Tuning a nanobody against the toxin HigB-2

This site on HigB-2 poses a mixed chemical problem. It combines a beta strand, whose backbone can make hydrogen bonds, with helices where acidic and basic side chains sit beside greasy ones. A binder has to cover the nonpolar surface without stranding polar groups away from water. All structures and binding effects here are computed predictions, and none has been measured.

Target sequence: MPYHFLFTEWFDRNLKFLRKHNPTLRADFEAFLRDFDADAHPMIPGTGGARKARMKAKARGKRGGYRVIYYFVTADQEVWLITIYDKVQQENLSAADTARVLKIIEAIQAAK

Starting nanobody: QVQLQESGGGLVQAGGSLRLSCAASGGTFFLNTMGWFRQAPGKEREFVAASRWIGGSTYYADSVRGRFTISRDNAKNTVYLEMNSLKPEDTAVYYCAASRNYYADSNRASRYEFWGQGTQVTVSS

Predicted starting complex, target first:
């Protein structure tokens, strides 16, 4: 894989939570990253450049799945994994979560 | 604060085996990469092996490939190094290292944020 994947605390907490409820989540996430294309996914308005990717959930069939929110720093080939959530619970970020993503991306940009 | 504690070092004859363990505690985040480095007296620290949670990949320095096996127990946040067919040139202090991140160049010490204090491995002729 050509990217560096950088994990935020928010992503880690949500991944741990989802793993308890989906025993194949590790394998699903590994498969998702194997063919990952950081440029292929749509940007989310109001976040300062975050993107949303769909991740399949093998054990949950066609109705299951997750959304991975990330920020791609092209110059450094860094994929910042910001948060992940279950599609069944929500399709889009809440307004509060959108603002949180913006703050995280601003912090990433300020550190460069 | 993540803390890494190595164990299992000691004195062994050439051709023998040892198993190192490194347990991680104290952190609130997931350690994606855990690995081993070693340093012999008067030499630079060198990469030995790493295990990644993402991709399940394992990586070995050429000098240990086929003789050493890295594994991890994610439930215990513990990484192991099974060392077989030991040689006198394997004599070193072995350091456990960890990172929360995945880096494409995980054989570089600069990619690891957390380090153990080291455990001595001595292989006699």
């Amino acid at each position: 894989m050509p990217y560096h994947f950088l994990f935020t605390e928010w992503f880690d907490r949500n991944l741990k939570f989802l793993r308890k409820h989906n025993p194949t989540l590790r394998a699903d996430f590994e498969a998702f990253l194997r063919d990952f294309d950081a440029d292929a996914h749509p940007m989310i308005p109001g976040t300062g450049g975050a993107r949303k990717a769909r991740m399949k959930a093998k054990a949950r069939g066609k109705r299951g799945g997750y959304r991975v929110i990330y920020y791609f720093v092209t110059a450094d080939q860094e994929v910042w994994l910001i948060t992940i959530y279950d599609k069944v619970q929500q399709e889009n970020l809440s307004a509060a979560d959108t603002a949180r993503v913006l703050k995280i991306i601003e912090a990433i940009q300020a550190a460069k | 604060q993540v803390q890494l504690q190595e164990s299992g070092g000691g004195l062994v004859q050439a051709g023998g085996s040892l198993r190192l363990s490194c347990a991680a505690s104290g952190g609130t985040f997931f350690l994606n990469t855990m690995g081993w480095f070693r340093q012999a007296p008067g030499k630079e620290r060198e990469f030995v092996a790493a295990s990644r949670w993402i991709g399940g990949s394992t990586y070995y320095a050429d000098s240990v490939r086929g003789r050493f096996t890295i594994s991890r127990d994610n439930a215990k946040n513990t990484v192991y190094l099974e060392m077989n067919s030991l040689k006198p040139e394997d004599t070193a202090v072995y350091y456990c290292a960890a990172s929360r991140n995945y880096y494409a160049d995980s054989n570089r010490a600069s990619r690891y944020e957390f380090w153990g204090q080291g455990t001595q491995v001595t292989v006699s002729s």

Residues are numbered sequentially along each chain, not by an antibody scheme. In the starting model, CDR3 lies along the target's strand from H4 to F7, CDR1 meets its helical D12 and K16, and CDR2 reaches its L15, R26, F29 and L33. Every mutation is in the nanobody, and each mutant is compared with the baseline, the best design so far.

The first mutant combines F30Y and R111K. F30, in CDR1, rests against the target's K16, while R111, in CDR3, only grazes its H4. After these mutations, the binder is predicted to bind much more loosely. The model cannot place it reliably, and the old contacts do not explain why such conservative swaps cost so much.

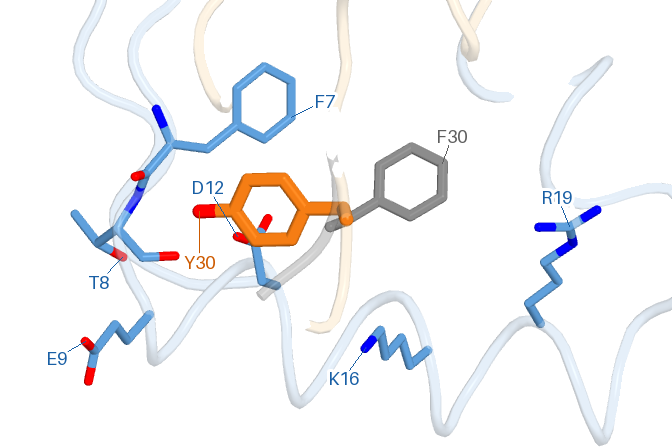
F30Y laid onto the baseline pose, with the old side chain gray, the new one orange and target residues, including D12, K16 and R19, blue. The close-ups each come from a single predicted structure, whose polar contacts are dashed; the text goes by what most predictions agree on, which may be fewer bonds.

Next come R100I and N101D, both in CDR3. R100 forms a salt bridge with the target's D12 and hydrogen bonds to the backbone of its F7 and T8. N101 lies against the target's L6 and also bonds to the F7 backbone. Predicted binding is far down against the baseline, with no dependable pose. Isoleucine cannot pair with D12, and aspartate lacks asparagine's side-chain hydrogen bond donor, so either could be responsible.

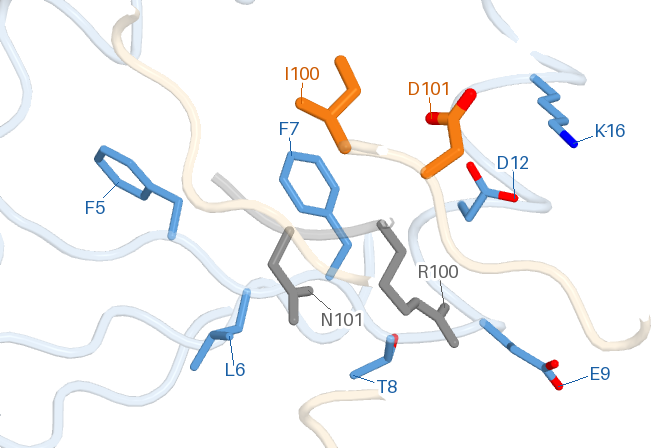
R100I and N101D near target L6, F7, T8 and D12.

F29A and D105Y change a CDR1 ring that leans on the target's D12 and a CDR3 residue that brushes its H4. This variant is predicted to reduce affinity sharply, and its placement is uncertain. Alanine gives up the whole ring, a plausible cost, though the new tyrosine may also matter.

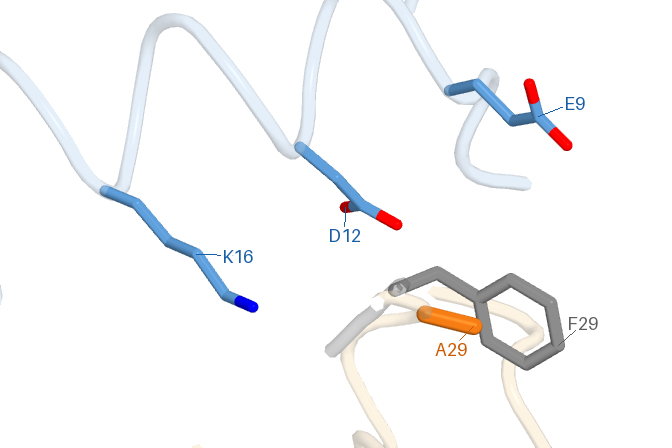
F29A on the baseline pose, with target E9, D12 and K16.

N101Y and A104P both sit along the strand, where N101 bonds to the target's F7 backbone and the A104 backbone bonds to its H4. After this pair, the binder is expected to bind more loosely. No firm pose emerges. Tyrosine probably cannot reproduce the short amide's hydrogen bond, and proline both removes a backbone NH and restricts the loop.

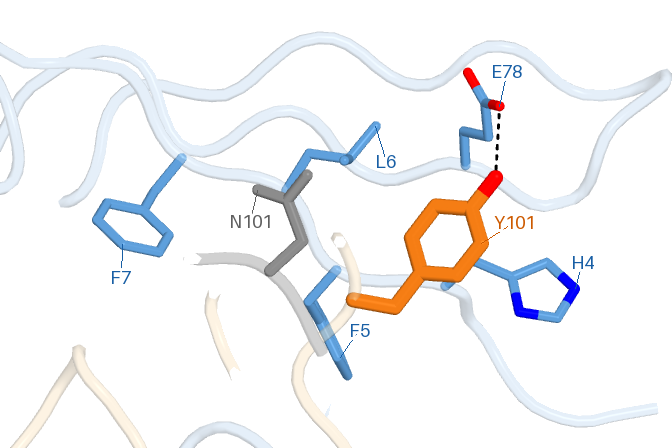
N101Y near target H4, F5, L6 and F7.

F29L and D105I again alter the binder's ring against target D12 and its glancing contact with target H4. Computed binding drops far below the baseline, without a trustworthy pose. Leucine keeps the greasiness but loses the flat face, so position 29 may need an aromatic residue. However, both mutants that remove this ring also replace D105.

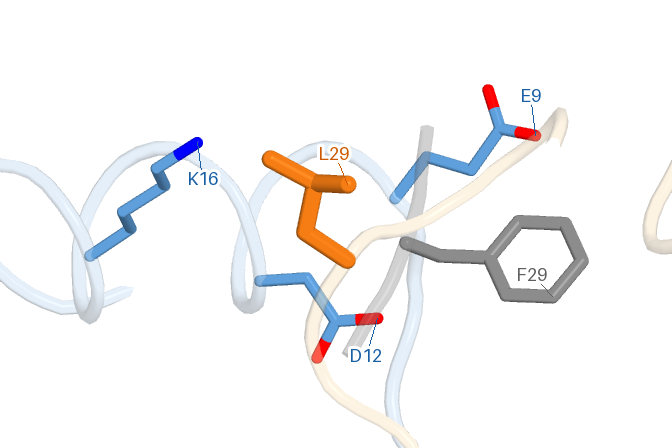
F29L with target E9, D12 and K16.

I54Y changes the CDR2 residue nestled against the target's F7, F29 and L33. It comes with Y102V in CDR3, where the tyrosine touches the target's M1 and F5 and pairs backbone to backbone with F5. The model rates this a strongly affinity-reducing change and finds no settled arrangement. A tyrosine may fit the nonpolar patch poorly, while valine at 102 may be too short to cover F5.

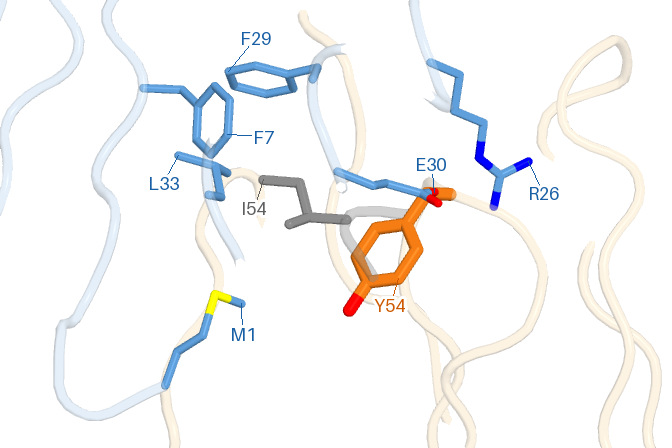
I54Y on the baseline pose, with target F7, F29 and L33.

F30Q and R100S replace the ring against the target's K16 and the charge paired with its D12. After these mutations, the binder is expected to bind far more loosely. Its position is unresolved, but glutamine offers less nonpolar surface, and serine is uncharged and probably too short to take over arginine's bonds.

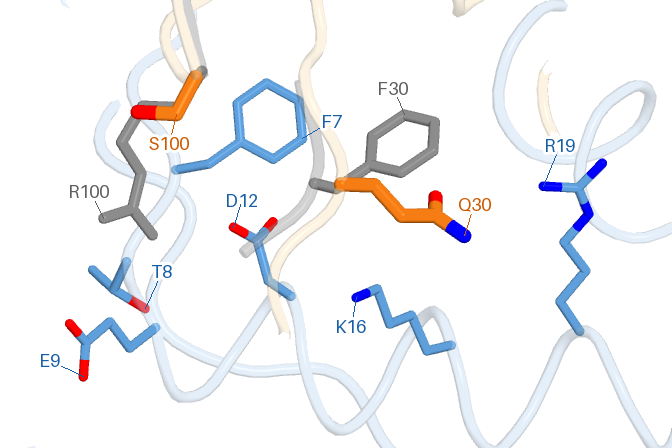
F30Q and R100S on the baseline pose, with target F7, D12 and K16.

G55N and R111T involve residues at the rim: G55 in CDR2 skims the target's E30, and R111 skims its H4. Predicted binding falls steeply, and no convincing complex forms. Such light contacts do not account for the loss. Glycine allows backbone angles that most residues disfavor, so loop shape is one possible cause.

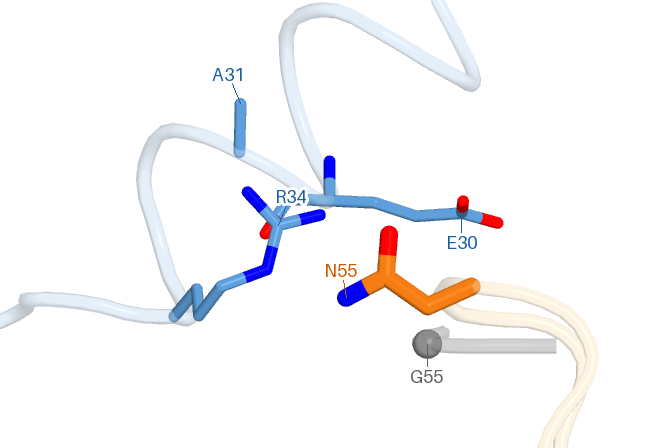
G55N on the baseline pose, with target E30, A31 and R34.

I54L and N101Y alter the binder's contact with the target's F7, F29 and L33, and its amide bonded to the F7 backbone. This variant is computed to cut affinity heavily, with no reliable pose. The drop is larger than when N101Y accompanies A104P, hinting that even moving the side-chain branch at position 54 carries a cost.

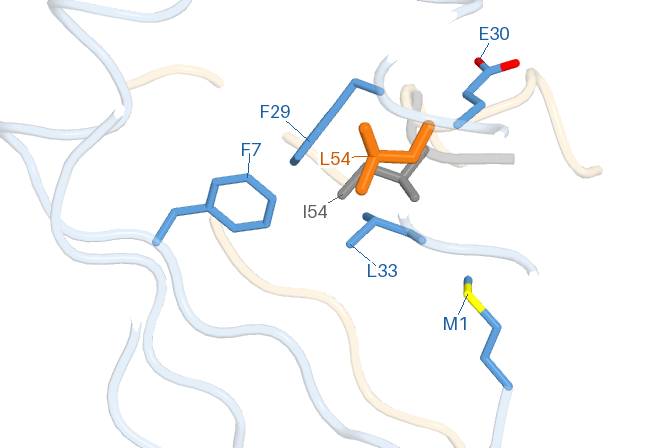
I54L on the baseline pose, with target F7, F29 and L33.

F30Y returns with I54V, changing the ring on the target's K16 and the side chain in its nonpolar patch. After this pair, the binder is predicted to bind much more loosely. The model leaves its placement in doubt. Valine may underfill the patch, but F30Y has now appeared in two weakened mutants, so the added hydroxyl is also suspect.

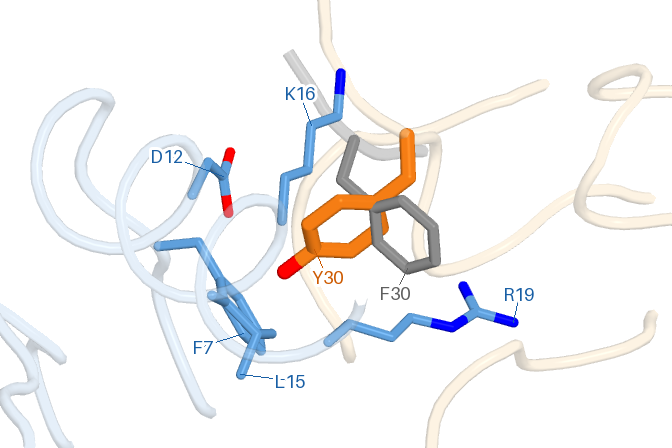
F30Y on the baseline pose, with target L15, K16 and R19.

R100E and Y102M change the partner of the target's D12 and the ring lying on its M1 and F5. Binding is predicted to be far below the baseline, and no clear pose results. Charge reversal is the obvious suspect, since glutamate should repel the target's D12 and nearby E9. That leaves little to infer about the methionine.

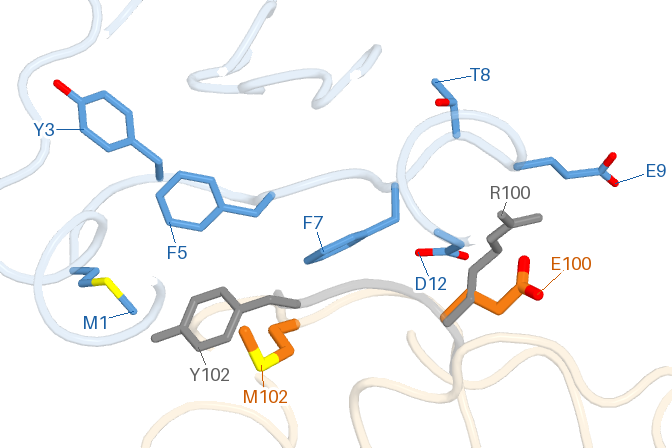
R100E and Y102M on the baseline pose, with target F5, E9 and D12.

F30E and N32L are both in CDR1, where F30 lies on the target's K16 and N32 just reaches its F7. The pair is modelled as a large loss of affinity, without a well-defined complex. Glutamate beside lysine and leucine beside phenylalanine sound attractive, but the acid could also end up near the target's D12, and the ring's packing is gone.

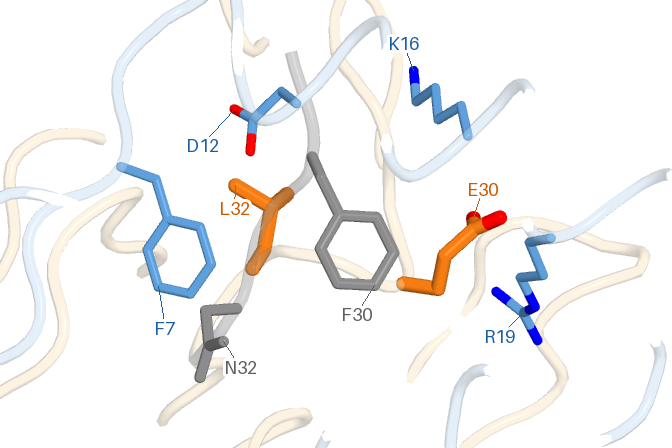
F30E and N32L on the baseline pose, with target F7, D12 and K16.

N101Y now comes with A104I, at the positions that hydrogen bond to the target's F7 and H4. After these mutations, the binder is predicted to bind more loosely, and its pose is uncertain. Isoleucine keeps the backbone NH that proline lacks, yet the outcome is similar. That points toward the shared N101Y, although position 104 may simply need to be small.

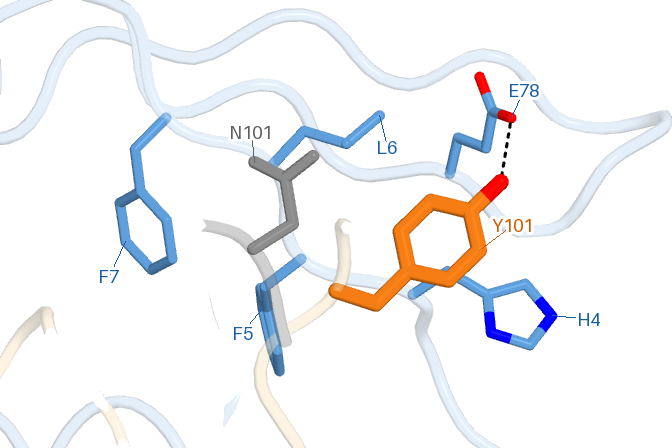
N101Y with target H4, L6, F7 and E78.

R100N and N101F replace the neighbors that bond to the target's F7 backbone and touch its D12 and L6, respectively. Expected binding is far down, with no credible pose. Asparagine cannot form a salt bridge and phenylalanine has no polar side-chain group, so the loop probably loses much of its polar grip.

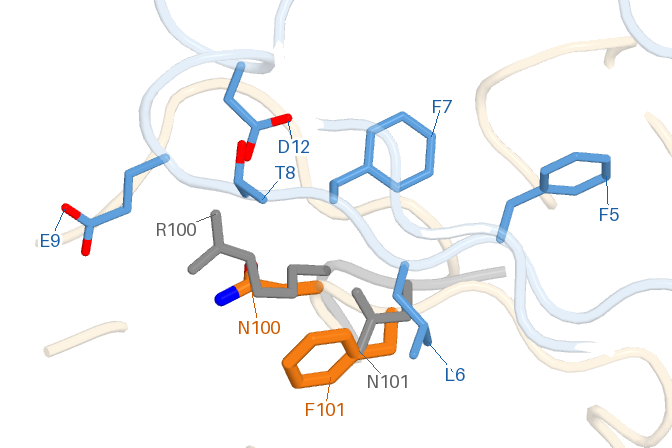
R100N and N101F on the baseline pose, with target L6, F7 and D12.

F29Y and R100K change two binder residues that meet the target's D12, one by packing and one by a salt bridge. This variant is predicted to enhance affinity and becomes the baseline. Y29 now lies against the target's L15, K16 and R19. K100 keeps the D12 salt bridge and the bond to the F7 backbone, and also packs against F7. The bond to the target's T8 disappears, as does the one from the binder's W53 backbone to target R26. The gain may come from broader helix coverage with the charge pair preserved, but neither mutation is tested alone.

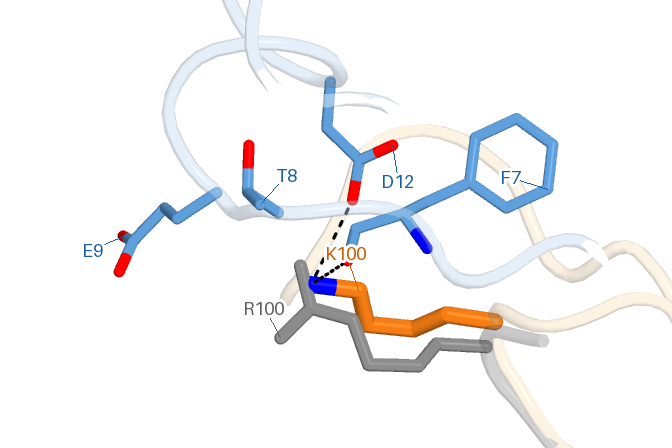
R100K with target F7, T8, E9 and D12.

On this baseline, I54F and K100N replace an isoleucine now resting on the target's L33 and the lysine paired with its D12. After these mutations, the binder is computed to bind far more loosely. The model cannot dock it with confidence. Once again the positive charge at 100 is lost, and a rigid ring at 54 may be a poor fit as well.

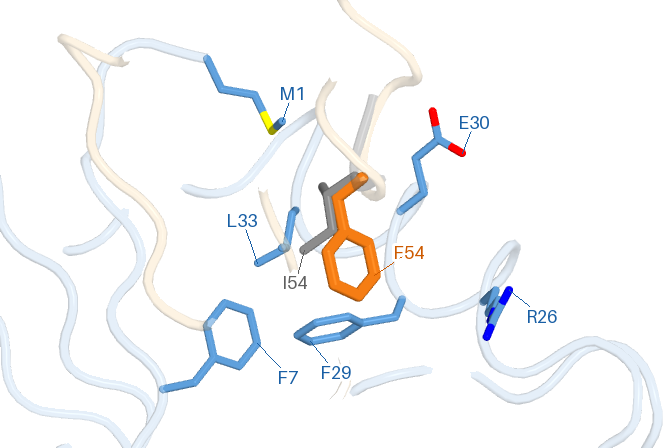
I54F on the baseline pose, with target F7, F29 and L33.

Y29W and Y102M change the ring lying on the target's L15, K16 and R19 and the one paired with its F5. Predicted binding is far up, so both mutations join the baseline. W29 spreads across the target's F7, T8, E9 and D12. M102 keeps the backbone pairing with F5 and packs against both F5 and F7.

The surrounding contacts shift too. The binder's F30 leaves the target's F7 and L15 for R19, N32 settles against F7, and W53 regains its backbone bond to R26, while K100 loses its bond to the F7 backbone. A broad indole and a flexible methionine may together enclose the target's F7 better, though their shares cannot be separated. Y102M is evidently tolerated here, which supports blaming the earlier loss on R100E.

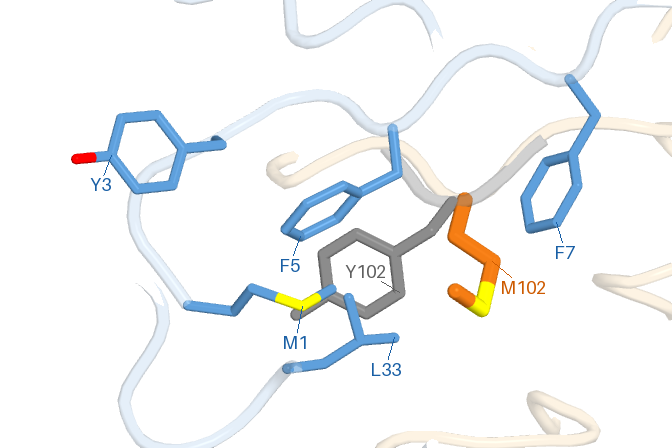
Y102M with target M1, F5, F7 and L33.

G55A and R111Q revisit the faint contacts with the target's E30 and H4. The prediction is a strongly affinity-reducing change, with no secure pose. The contacts again offer no explanation. One or both residues may help shape the binder's loops.

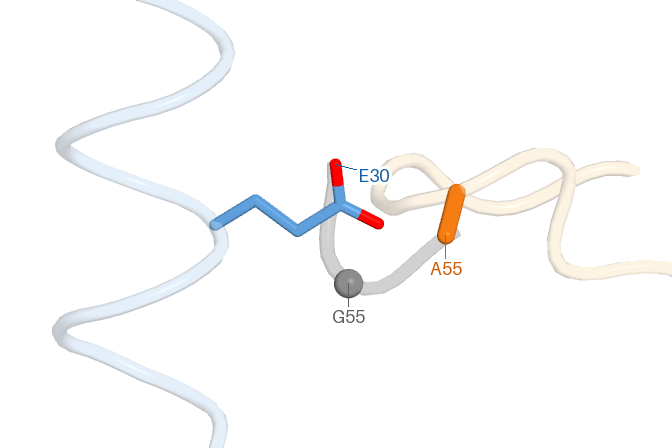
G55A on the baseline pose, with target E30.

N32M and I54N alter residues now packed against the target's F7 and against its F29 and E30, respectively. After this pair, the binder is expected to bind much more loosely, and its placement is unclear. An amide at 54 would give up nonpolar contact with the target's F29, and methionine may crowd the space around its F7.

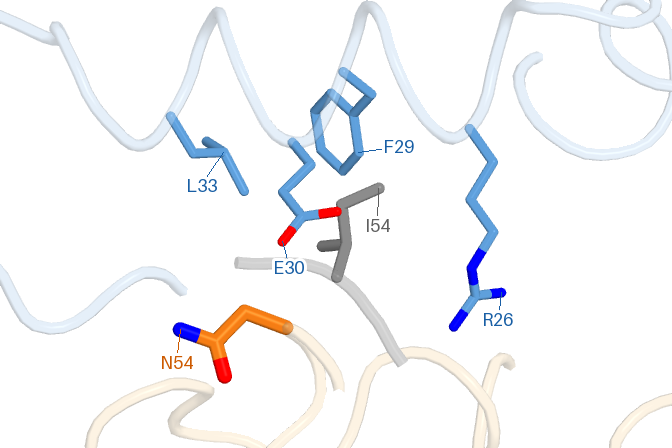
I54N with target R26, F29, E30 and L33.

The best design overall carries F29W, R100K and Y102M relative to the start. It is predicted to bind far better, with a confidently modelled interface.

Its sequence is: QVQLQESGGGLVQAGGSLRLSCAASGGTWFLNTMGWFRQAPGKEREFVAASRWIGGSTYYADSVRGRFTISRDNAKNTVYLEMNSLKPEDTAVYYCAASKNMYADSNRASRYEFWGQGTQVTVSS

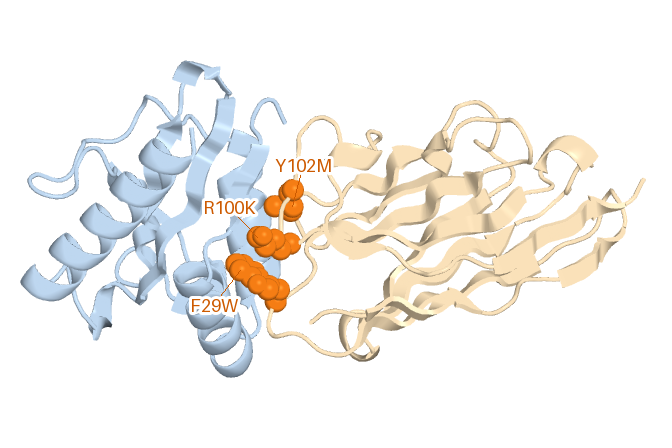
The final complex, with the target pale blue, the binder pale orange and side chains that differ from the start as orange spheres.

The predictions favor a CDR3 that follows the target's strand, with N101 bonding to the F7 backbone, the position 102 backbone pairing with F5, Y103 covering H4 and L6, and the A104 backbone bonding to H4. They favor nonpolar cover around the target's F7, supplied by a large aromatic at binder position 29 together with methionine at 102 and helped by N32. On the helices, the binder's T28 and F30 backbones bond to the target's K16 and D12, F30 packs on R19, W53 spans L15, R19, R26 and F29, and I54 meets F29 and E30.

Position 100 appears to want a positive charge, although K100 is not among the final model's main contacts. The predictions argue against a neutral or acidic residue there, a nonaromatic one at 29, and an acid or ring at 101. They also favor leaving F30, N32, I54, G55, A104, D105 and R111 alone, even where contact is slight. Because every mutant changes two residues, these are cautions drawn from pairs rather than rules for single positions.